Editing an antibody against CutA1

The starting design was an antibody Fv modelled against CutA1, a divalent ion tolerance protein from Betaproteobacteria. Both chains reached one target loop, and the light chain also lay along a nearby helix. Structures and outcomes here were all computed, with no measured affinity behind them.

Target: MAQNKYVELLIVVTTFASMKDAKKMAHQLIESRLVACVQIQEGVHSIYRWEGKICEGNEVLLSAKTVADKWVDIAQYIQSHHPYDLPEVIAYAPEKYEAHYGKWVESEVK

Starting design: VH: QVQLVESGAEVKKPGSSVKVSCKASGGTFYLLAISWVRQAPGQGPEWMGGIRPIYGTAKYAPKFQGRVTITADDFAGTVYMELSSLRSEDTAMYYCAKLPSSSGPESRDVWGKGTTVTVSS VL: QSVLTQPPSVSAAPGQKVTISCSGSSSIIEDNDVSWYQQLPGTAPKLLIYDDKRASSGIPDRFSGSKSGTSATLGITGLQTGDEADYYCGTTLYNDGRITVFGGGTKLTVL

The predicted pose of the binder on its target:
């Protein structure tokens, strides 16, 4: 099957209350070779319901680039090392990606 | 608000086990992160372990690994802690608690009033 | 022995300021949110400070928290006789899979 040479990439997203916590998770994910690249974005305003109350706050978004077969390991790592009791852990599968970038991502993830 | 109530005091012999329950009310049970913390007379609090019922798995302090089991029953809204191979130094006040996290708008803790486990021969 | 170390006791007169320290490695103190608890005799601990903020608006402004490197500090100004209690620092070690540790405690005496 010709398309089986394409690695299925995955973008994994979670949020934190601070840049410090996001950076800590980013370094852990990179050092463990679970992800190839992490981007961190400040300025996220979150509105959500928690324990019956509407809550608002500023958050920091973490976006990690990896391969699909690492999903279970990454989700388990994030939920067990995250400072939130129930963290957001969501993934997107890019429909398309530039092939050399995808090969680099695959080569960095173990 | 969330309220936590431990089961009643227990007197046990060395080598036996104790199972303490913690009934949660006033919140959404499976979303709680519940810890067991003990405090021997004249000592500071000692975290034994905790569970987030939504994930179904517990974490334990290394000191108690192998002797403590923490479980949750969603239907009963109750967390259990079982400590085996009891020794006299296990005599303490045992608390269930929701410890602070960065989730939500306030960093609020909730503690039960505690239950005594006495181990004597 | 605790990974968080506190002095066993501190004392000061009413109206004065006192600080209580909590020492550990920088990977514990700096990398995590350090909490402070007050325990009055015969009661469960009660959260005063989460990281560097009062746990709620019900906690008086004279309680404060800070940290630097290997030490976290609880500050109490305008000391009152009702502040006489045991004080504990605590934190959750997220690098170790959400394990919580407490300091050994500090007895505050108001003379």
């Amino acid at each position: 099957m010709a398309q089986n040479k394409y690695v299925e990439l995955l973008i994994v997203v979670t949020t934190f209350a601070s840049m410090k916590d996001a950076k800590k998770m980013a370094h852990q994910l990179i050092e463990s070779r679970l992800v190839a690249c992490v981007q961190i974005q400040e300025g996220v305003h979150s509105i959500y319901r928690w324990e019956g109350k509407i809550c608002e706050g500023n958050e920091v978004l973490l976006s990690a680039k990896t391969v699909a077969d690492k999903w279970v390991d990454i989700a388990q790592y994030i939920q067990s090392h995250h400072p939130y009791d129930l963290p957001e852990v969501i993934a997107y599968a890019p429909e398309k990606y530039e092939a050399h970038y995808g090969k680099w991502v695959e080569s960095e993830v173990k | 608000q969330v309220q936590l109530v431990e089961s009643g005091a227990e007197v046990k012999k060395p080598g036996s086990s104790v199972k303490v329950s913690c009934k949660a009310s006033g919140g959404t049970f499976y979303l709680l992160a519940i810890s067991w913390v003990r405090q021997a007379p004249g000592q500071g609090p000692e975290w034994m372990g905790g569970i987030r019922p939504i994930y179904g798995t517990a974490k334990y302090a290394p000191k108690f690994q192998g002797r403590v089991t923490i479980t949750a029953d969603d239907f009963a809204g109750t967390v259990y802690m079982e400590l085996s191979s009891l020794r006299s130094e296990d005599t303490a006040m045992y608390y269930c608690a929701k410890l602070p996290s960065s989730s939500g708008p306030e960093s609020r803790d909730v503690w039960g009033k505690g239950t005594t486990v006495t181990v004597s021969s | 022995q605790s990974v968080l170390t506190q002095p066993p006791s501190v004392s000061a007169a009413p109206g004065q300021k006192v600080t209580i320290s909590c020492s550990g490695s920088s990977s514990i103190i700096e990398d995590n949110d350090v909490s402070w608890y007050q325990q009055l005799p015969g009661t469960a601990p009660k959260l005063l400070i989460y990281d560097d903020k009062r746990a709620s608006s019900g906690i008086p402004d004279r309680f404060s928290g800070s940290k630097s490197g290997t030490s976290a500090t609880l500050g109490i100004t305008g000391l009152q006789t009702g502040d006489e209690a045991d004080y504990y620092c605590g934190t959750t070690l997220y690098n170790d899979g959400r394990i919580t540790v407490f300091g050994g405690g500090t007895k505050l005496t108001v003379l």

Numbering runs sequentially along each chain. Antibody residues are marked heavy or light, and unmarked ones belong to the target. Heavy Arg52 and light Arg98 converged on Asp85, heavy Ile54 and Tyr55 rested on Leu86, and light Asn32 and Asn95 reached Lys24 and Gln28. Each trial edited the template, the best design so far.

The first trial changed heavy arginine 52 to lysine and light tyrosine 94 to phenylalanine. The arginine had hydrogen-bonded to Gln79 and the backbones of Gln79 and Asp85, while the tyrosine lay against His81, His82 and Pro83. The pair likely made a looser binder. The lysine bonded to the Gln79 and Tyr84 backbones, and the phenylalanine lost His81. A single amine probably could not reproduce the spread of arginine's bonds.

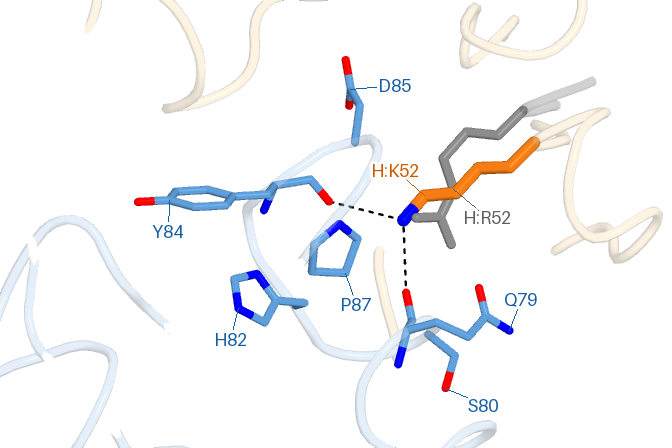
Heavy arginine 52 to lysine near Gln79, Tyr84 and Asp85, with the old side chain gray, the new one orange and target residues blue. The close-ups each come from a single predicted structure, whose polar contacts are dashed; a bond that most other predictions lack is treated as absent in the text.

The second trial paired heavy arginine 52 to lysine with heavy alanine 33 to serine, at a position that grazed Asp85. This made for a worse predicted binder. The serine added no bond, the lysine again missed the Gln79 side chain, and heavy Ser101 let go of Asp85. The shared lysine was the natural suspect.

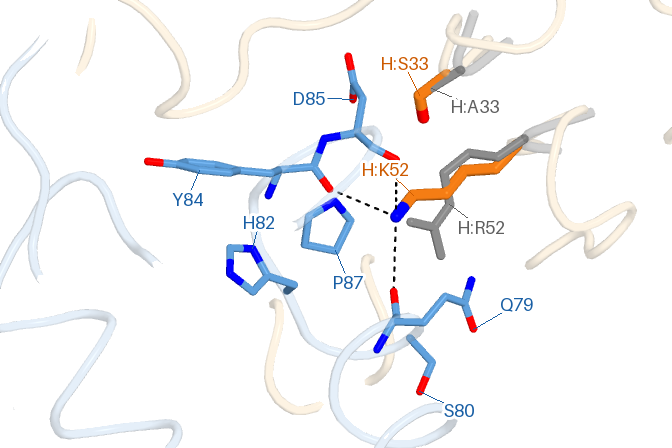
Heavy arginine 52 to lysine and alanine 33 to serine near Gln79 and Asp85.

Next came heavy serine 103 to phenylalanine and heavy glycine 104 to arginine. The serine had bonded to the Asp85 backbone, and the glycine only brushed Tyr48. Predicted recognition improved, and both edits entered the template. The phenylalanine nestled against Tyr48, Trp50 and Tyr84, while the arginine found no lasting partner. Covering that aromatic patch plausibly outweighed the lost bond, though neither edit was tested alone.

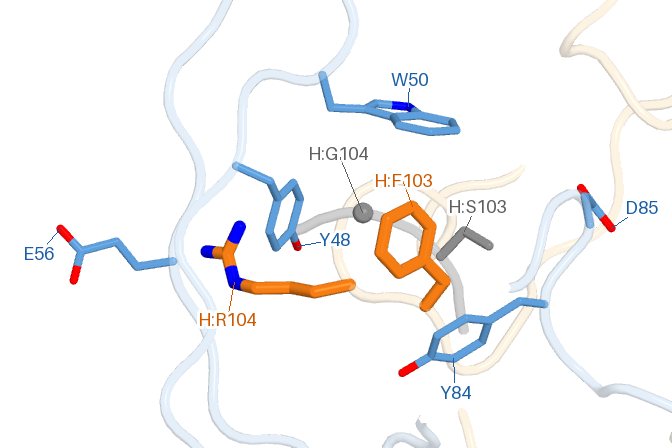
Heavy serine 103 to phenylalanine and glycine 104 to arginine near Tyr48, Trp50 and Tyr84.

The fourth trial changed heavy leucine 31 to asparagine and light aspartate 96 to threonine. The leucine had leaned on Trp50, and the aspartate had no regular contact. Modelled engagement stayed about the same, so the template stood. The asparagine kept Trp50 and bonded to Glu51, while the threonine stayed free. The new bond may only have repaid the cost of shedding water.

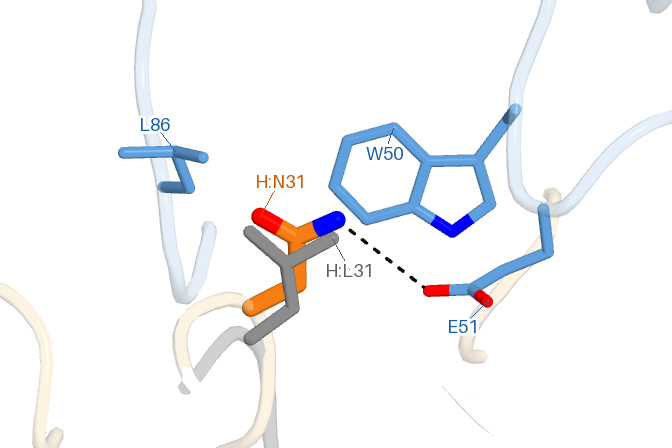
Heavy leucine 31 to asparagine near Trp50 and Glu51.

The fifth trial tried heavy arginine 52 to lysine and light tyrosine 94 to phenylalanine on the updated template, where both old residues held their original contacts. The result was likely a looser binder. The phenylalanine kept all the tyrosine's neighbors, but the lysine lost the bonds to the Gln79 side chain and Asp85 backbone, again pointing to heavy position 52.

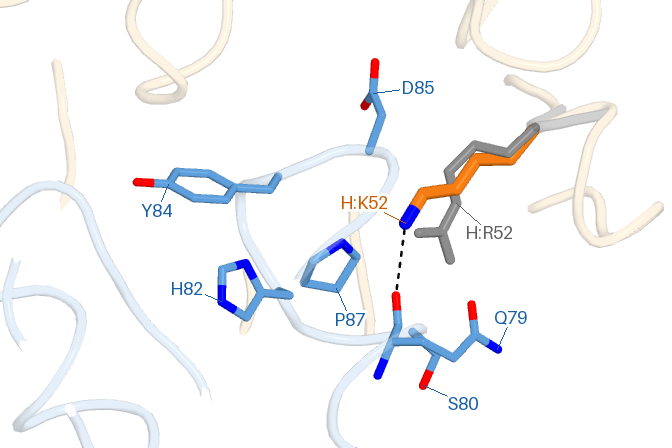
Heavy arginine 52 to lysine near Gln79 and Asp85.

The sixth trial combined heavy threonine 28 to arginine with heavy arginine 52 to tyrosine, replacing residues bonded to Glu51 and to Gln79 and Asp85, respectively. The predicted binder was far worse. It could not be placed reliably, so its contacts were unknown, though tyrosine would lack arginine's charge and fan of hydrogen-bond donors.

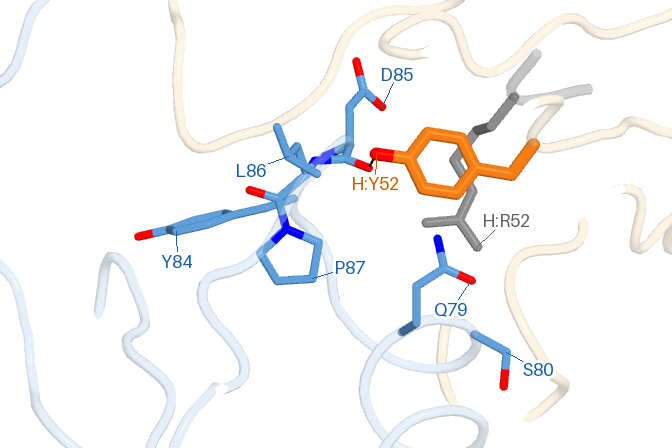
Heavy arginine 52 to tyrosine near Gln79 and Asp85.

Then came heavy serine 102 to asparagine and light asparagine 32 to leucine. The serine had skimmed Ala17, Asp21, Pro83 and Tyr84, and the asparagine had bonded to Lys20 and Lys24. Predicted recognition deteriorated sharply. Heavy Asn102 gained a bond to Asp21, but light Leu32 hardly reached either lysine, and light Asn95 lost Gln28. A greasy side chain probably suited this charged helix poorly.

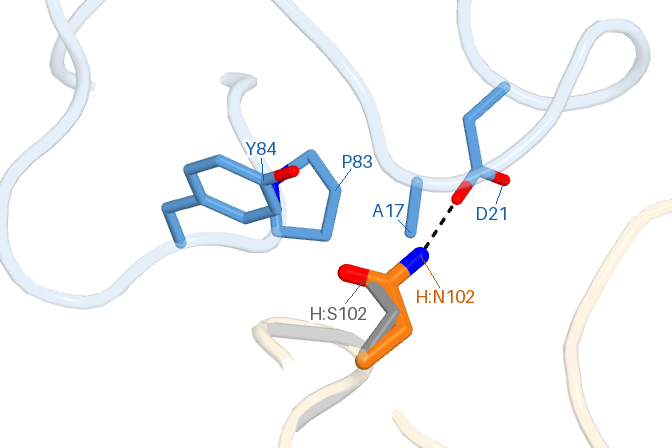
Heavy serine 102 to asparagine near Ala17, Asp21, Pro83 and Tyr84.

The eighth trial changed heavy leucine 31 to arginine and heavy tyrosine 55 to glutamine, residues that had rested on Trp50 and Gln79, respectively. Modelled engagement waned greatly. No dependable pose emerged to explain why. Since asparagine had been tolerated at heavy 31, arginine's bulk and charge or the missing tyrosine ring seemed likelier causes than polarity alone.

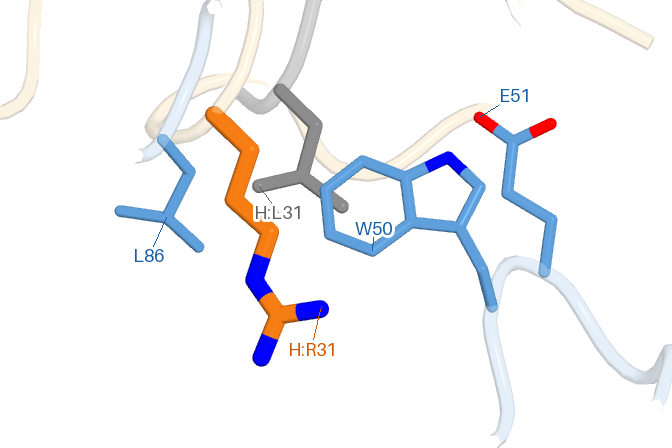
Heavy leucine 31 to arginine near Trp50, Glu51 and Leu86.

The ninth trial made heavy threonine 28 to glycine and heavy phenylalanine 103 to methionine. The threonine had bonded to Glu51, and the phenylalanine had covered the aromatic patch. These likely loosened binding. The glycine lost Glu51, and the methionine touched Trp50, Tyr84 and Asp85 but missed Tyr48. Either loss could have mattered.

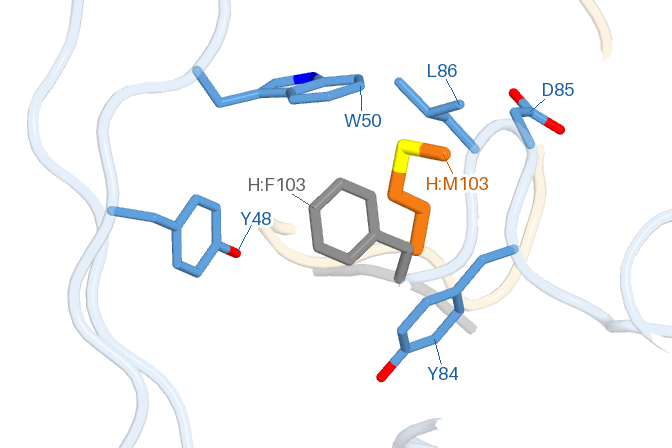
Heavy phenylalanine 103 to methionine near Tyr48, Trp50 and Tyr84.

The tenth trial revisited those contacts with heavy threonine 28 to tyrosine and heavy phenylalanine 103 to isoleucine. This made for a worse predicted binder. The tyrosine leaned on Glu51 without bonding, and the isoleucine reached only Tyr84. A short, branched side chain apparently could not span the patch as a flat ring did.

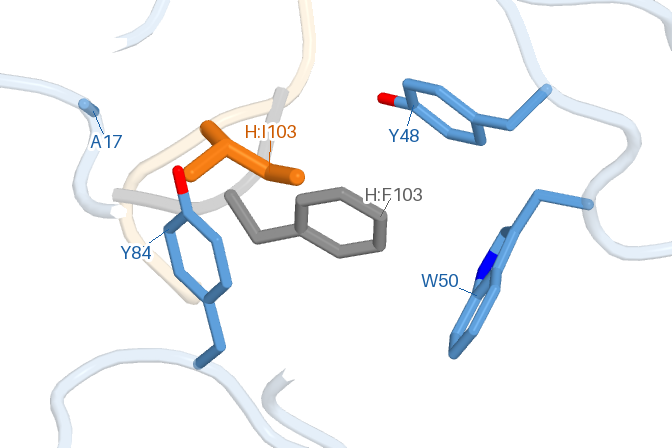
Heavy phenylalanine 103 to isoleucine near Tyr48, Trp50 and Tyr84.

Next were heavy isoleucine 54 to leucine, at a position touching Leu86, and heavy arginine 104 to lysine, at one with no settled partner. Predicted recognition continued essentially unaltered, and neither was kept. The leucine preserved the hydrophobic contact, as suits a conservative swap. The lysine bonded to the Glu56 backbone without evident benefit.

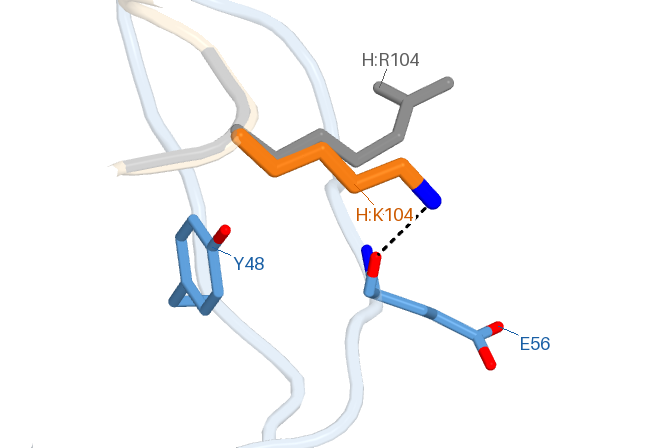
Heavy arginine 104 to lysine near Tyr48 and Glu56.

The twelfth trial changed heavy leucine 32 to histidine and light asparagine 95 to serine. The leucine had made no consistent contact, and the asparagine had bonded to Gln28. Modelled engagement intensified, and both edits joined the template. The histidine bonded to Glu51, the serine reached both Lys24 and Gln28, and the heavy Ala33 backbone gained a bond to Asp85. Better polar pairing on both chains probably helped, though the credit could not be divided.

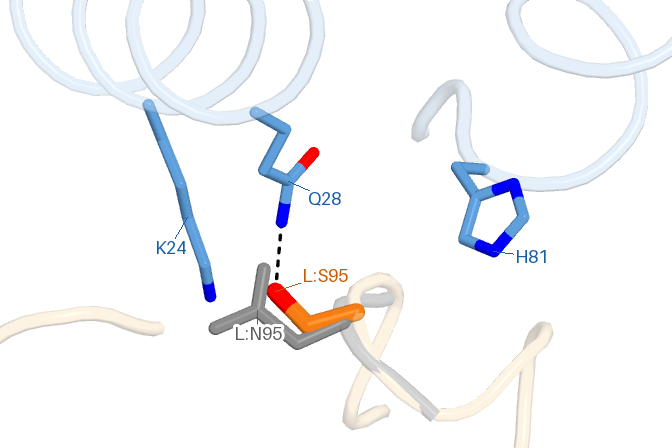
Light asparagine 95 to serine near Lys24, Gln28 and His81.

The thirteenth trial tried light tyrosine 94 to phenylalanine and light aspartate 96 to threonine. The tyrosine lay on His82 and Pro83, and the aspartate was unengaged. Binding was likely neither tighter nor looser, and the template stayed. The ring kept its contacts and the threonine made none, although light Ser95 lost Gln28. The tyrosine's hydroxyl seemed dispensable, strengthening the earlier case against heavy Lys52.

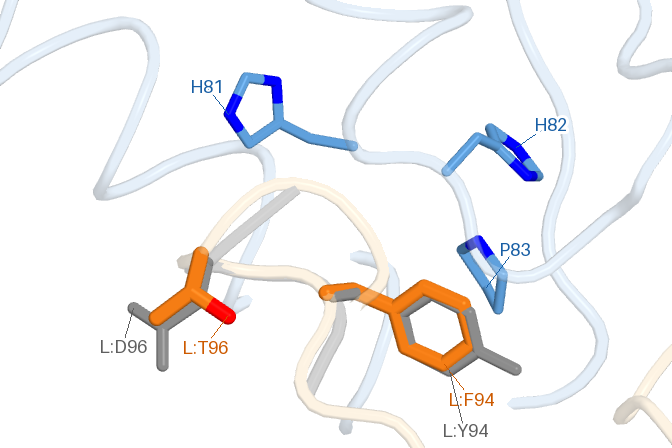
Light tyrosine 94 to phenylalanine and aspartate 96 to threonine near His81, His82 and Pro83.

The fourteenth trial joined heavy arginine 52 to lysine with heavy phenylalanine 103 to aspartate, altering the contacts with Gln79 and Asp85 and with the aromatic patch. The predicted binder was worse. The lysine lost Asp85, and the aspartate gave up Tyr48 and Trp50. It bonded to the Asp85 backbone but sat near that residue's negative charge, probably adding repulsion.

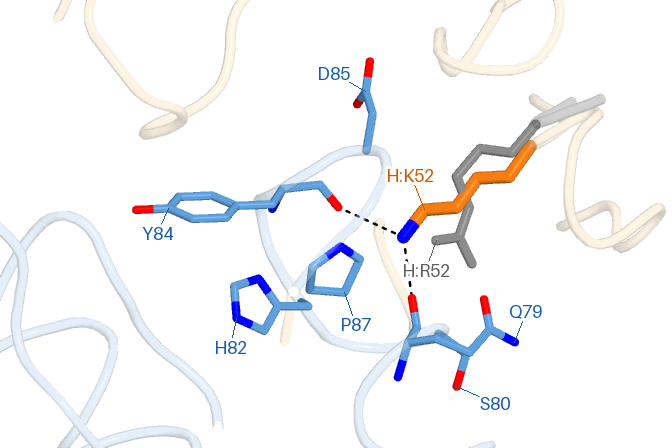
Heavy arginine 52 to lysine near Gln79, Tyr84 and Asp85.

Then came heavy arginine 52 to tyrosine and heavy isoleucine 54 to glutamate, replacing the residues that held Gln79, Asp85 and Leu86. Predicted recognition deteriorated severely, and no trustworthy pose remained. Removing a positive charge and adding a negative one near Asp85 plausibly hurt, as might losing the hydrophobic partner for Leu86.

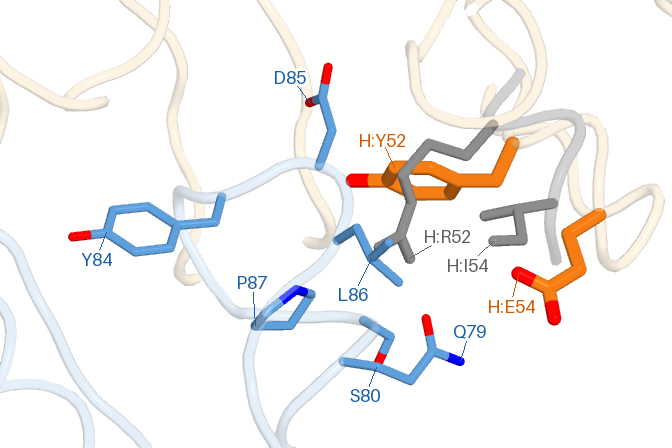
Heavy arginine 52 to tyrosine and isoleucine 54 to glutamate, laid onto the template's pose near Gln79, Asp85 and Leu86.

The sixteenth trial changed heavy phenylalanine 103 to isoleucine and light arginine 98 to asparagine. Besides the phenylalanine's aromatic contacts, this involved the arginine's salt bridge to Asp85, its bonds to the His82 and Tyr84 backbones and its contact with Ser80. Modelled engagement fell steeply. The isoleucine held nothing consistently, and the asparagine kept only the His82 bond. Losing both packing and charge pairing likely explained the drop.

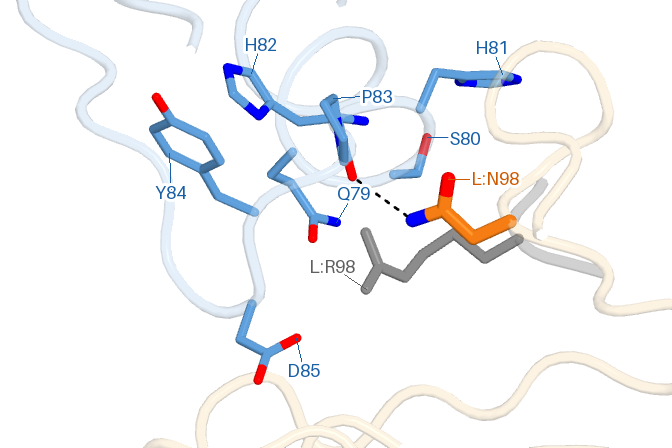
Light arginine 98 to asparagine near His82, Tyr84 and Asp85.

The best design carried heavy leucine 32 to histidine, serine 103 to phenylalanine and glycine 104 to arginine, plus light asparagine 95 to serine. It was predicted to bind far better than the start, with moderate confidence in its interface.

Final design: VH: QVQLVESGAEVKKPGSSVKVSCKASGGTFYLHAISWVRQAPGQGPEWMGGIRPIYGTAKYAPKFQGRVTITADDFAGTVYMELSSLRSEDTAMYYCAKLPSSFRPESRDVWGKGTTVTVSS VL: QSVLTQPPSVSAAPGQKVTISCSGSSSIIEDNDVSWYQQLPGTAPKLLIYDDKRASSGIPDRFSGSKSGTSATLGITGLQTGDEADYYCGTTLYSDGRITVFGGGTKLTVL

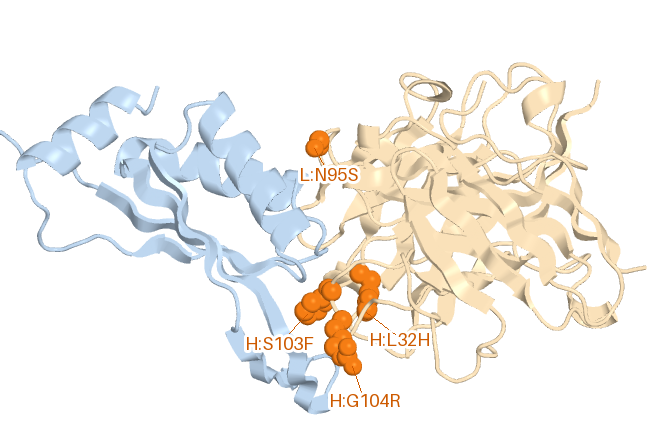
The final complex, with the target pale blue, the antibody pale orange and the changed side chains as orange spheres.

Although edits always came in pairs, the predictions favored a consistent picture. The stretch from Gln79 to Asp85 suited arginines at heavy 52 and light 98, and Tyr48, Trp50 and Tyr84 suited an aromatic ring at heavy 103. Glu51 paired with hydrogen-bond donors at heavy 28 and 32, while Lys24 and Gln28 suited small polar residues at light 32 and 95. Leu86 accepted isoleucine or leucine at heavy 54 beside heavy Tyr55, and His82 and Pro83 accepted either ring tried at light 94. The predictions argued against replacing those arginines, even with lysine at heavy 52, giving up the heavy 103 ring, adding acids near Asp85, or facing the helix's lysines with a hydrophobic side chain.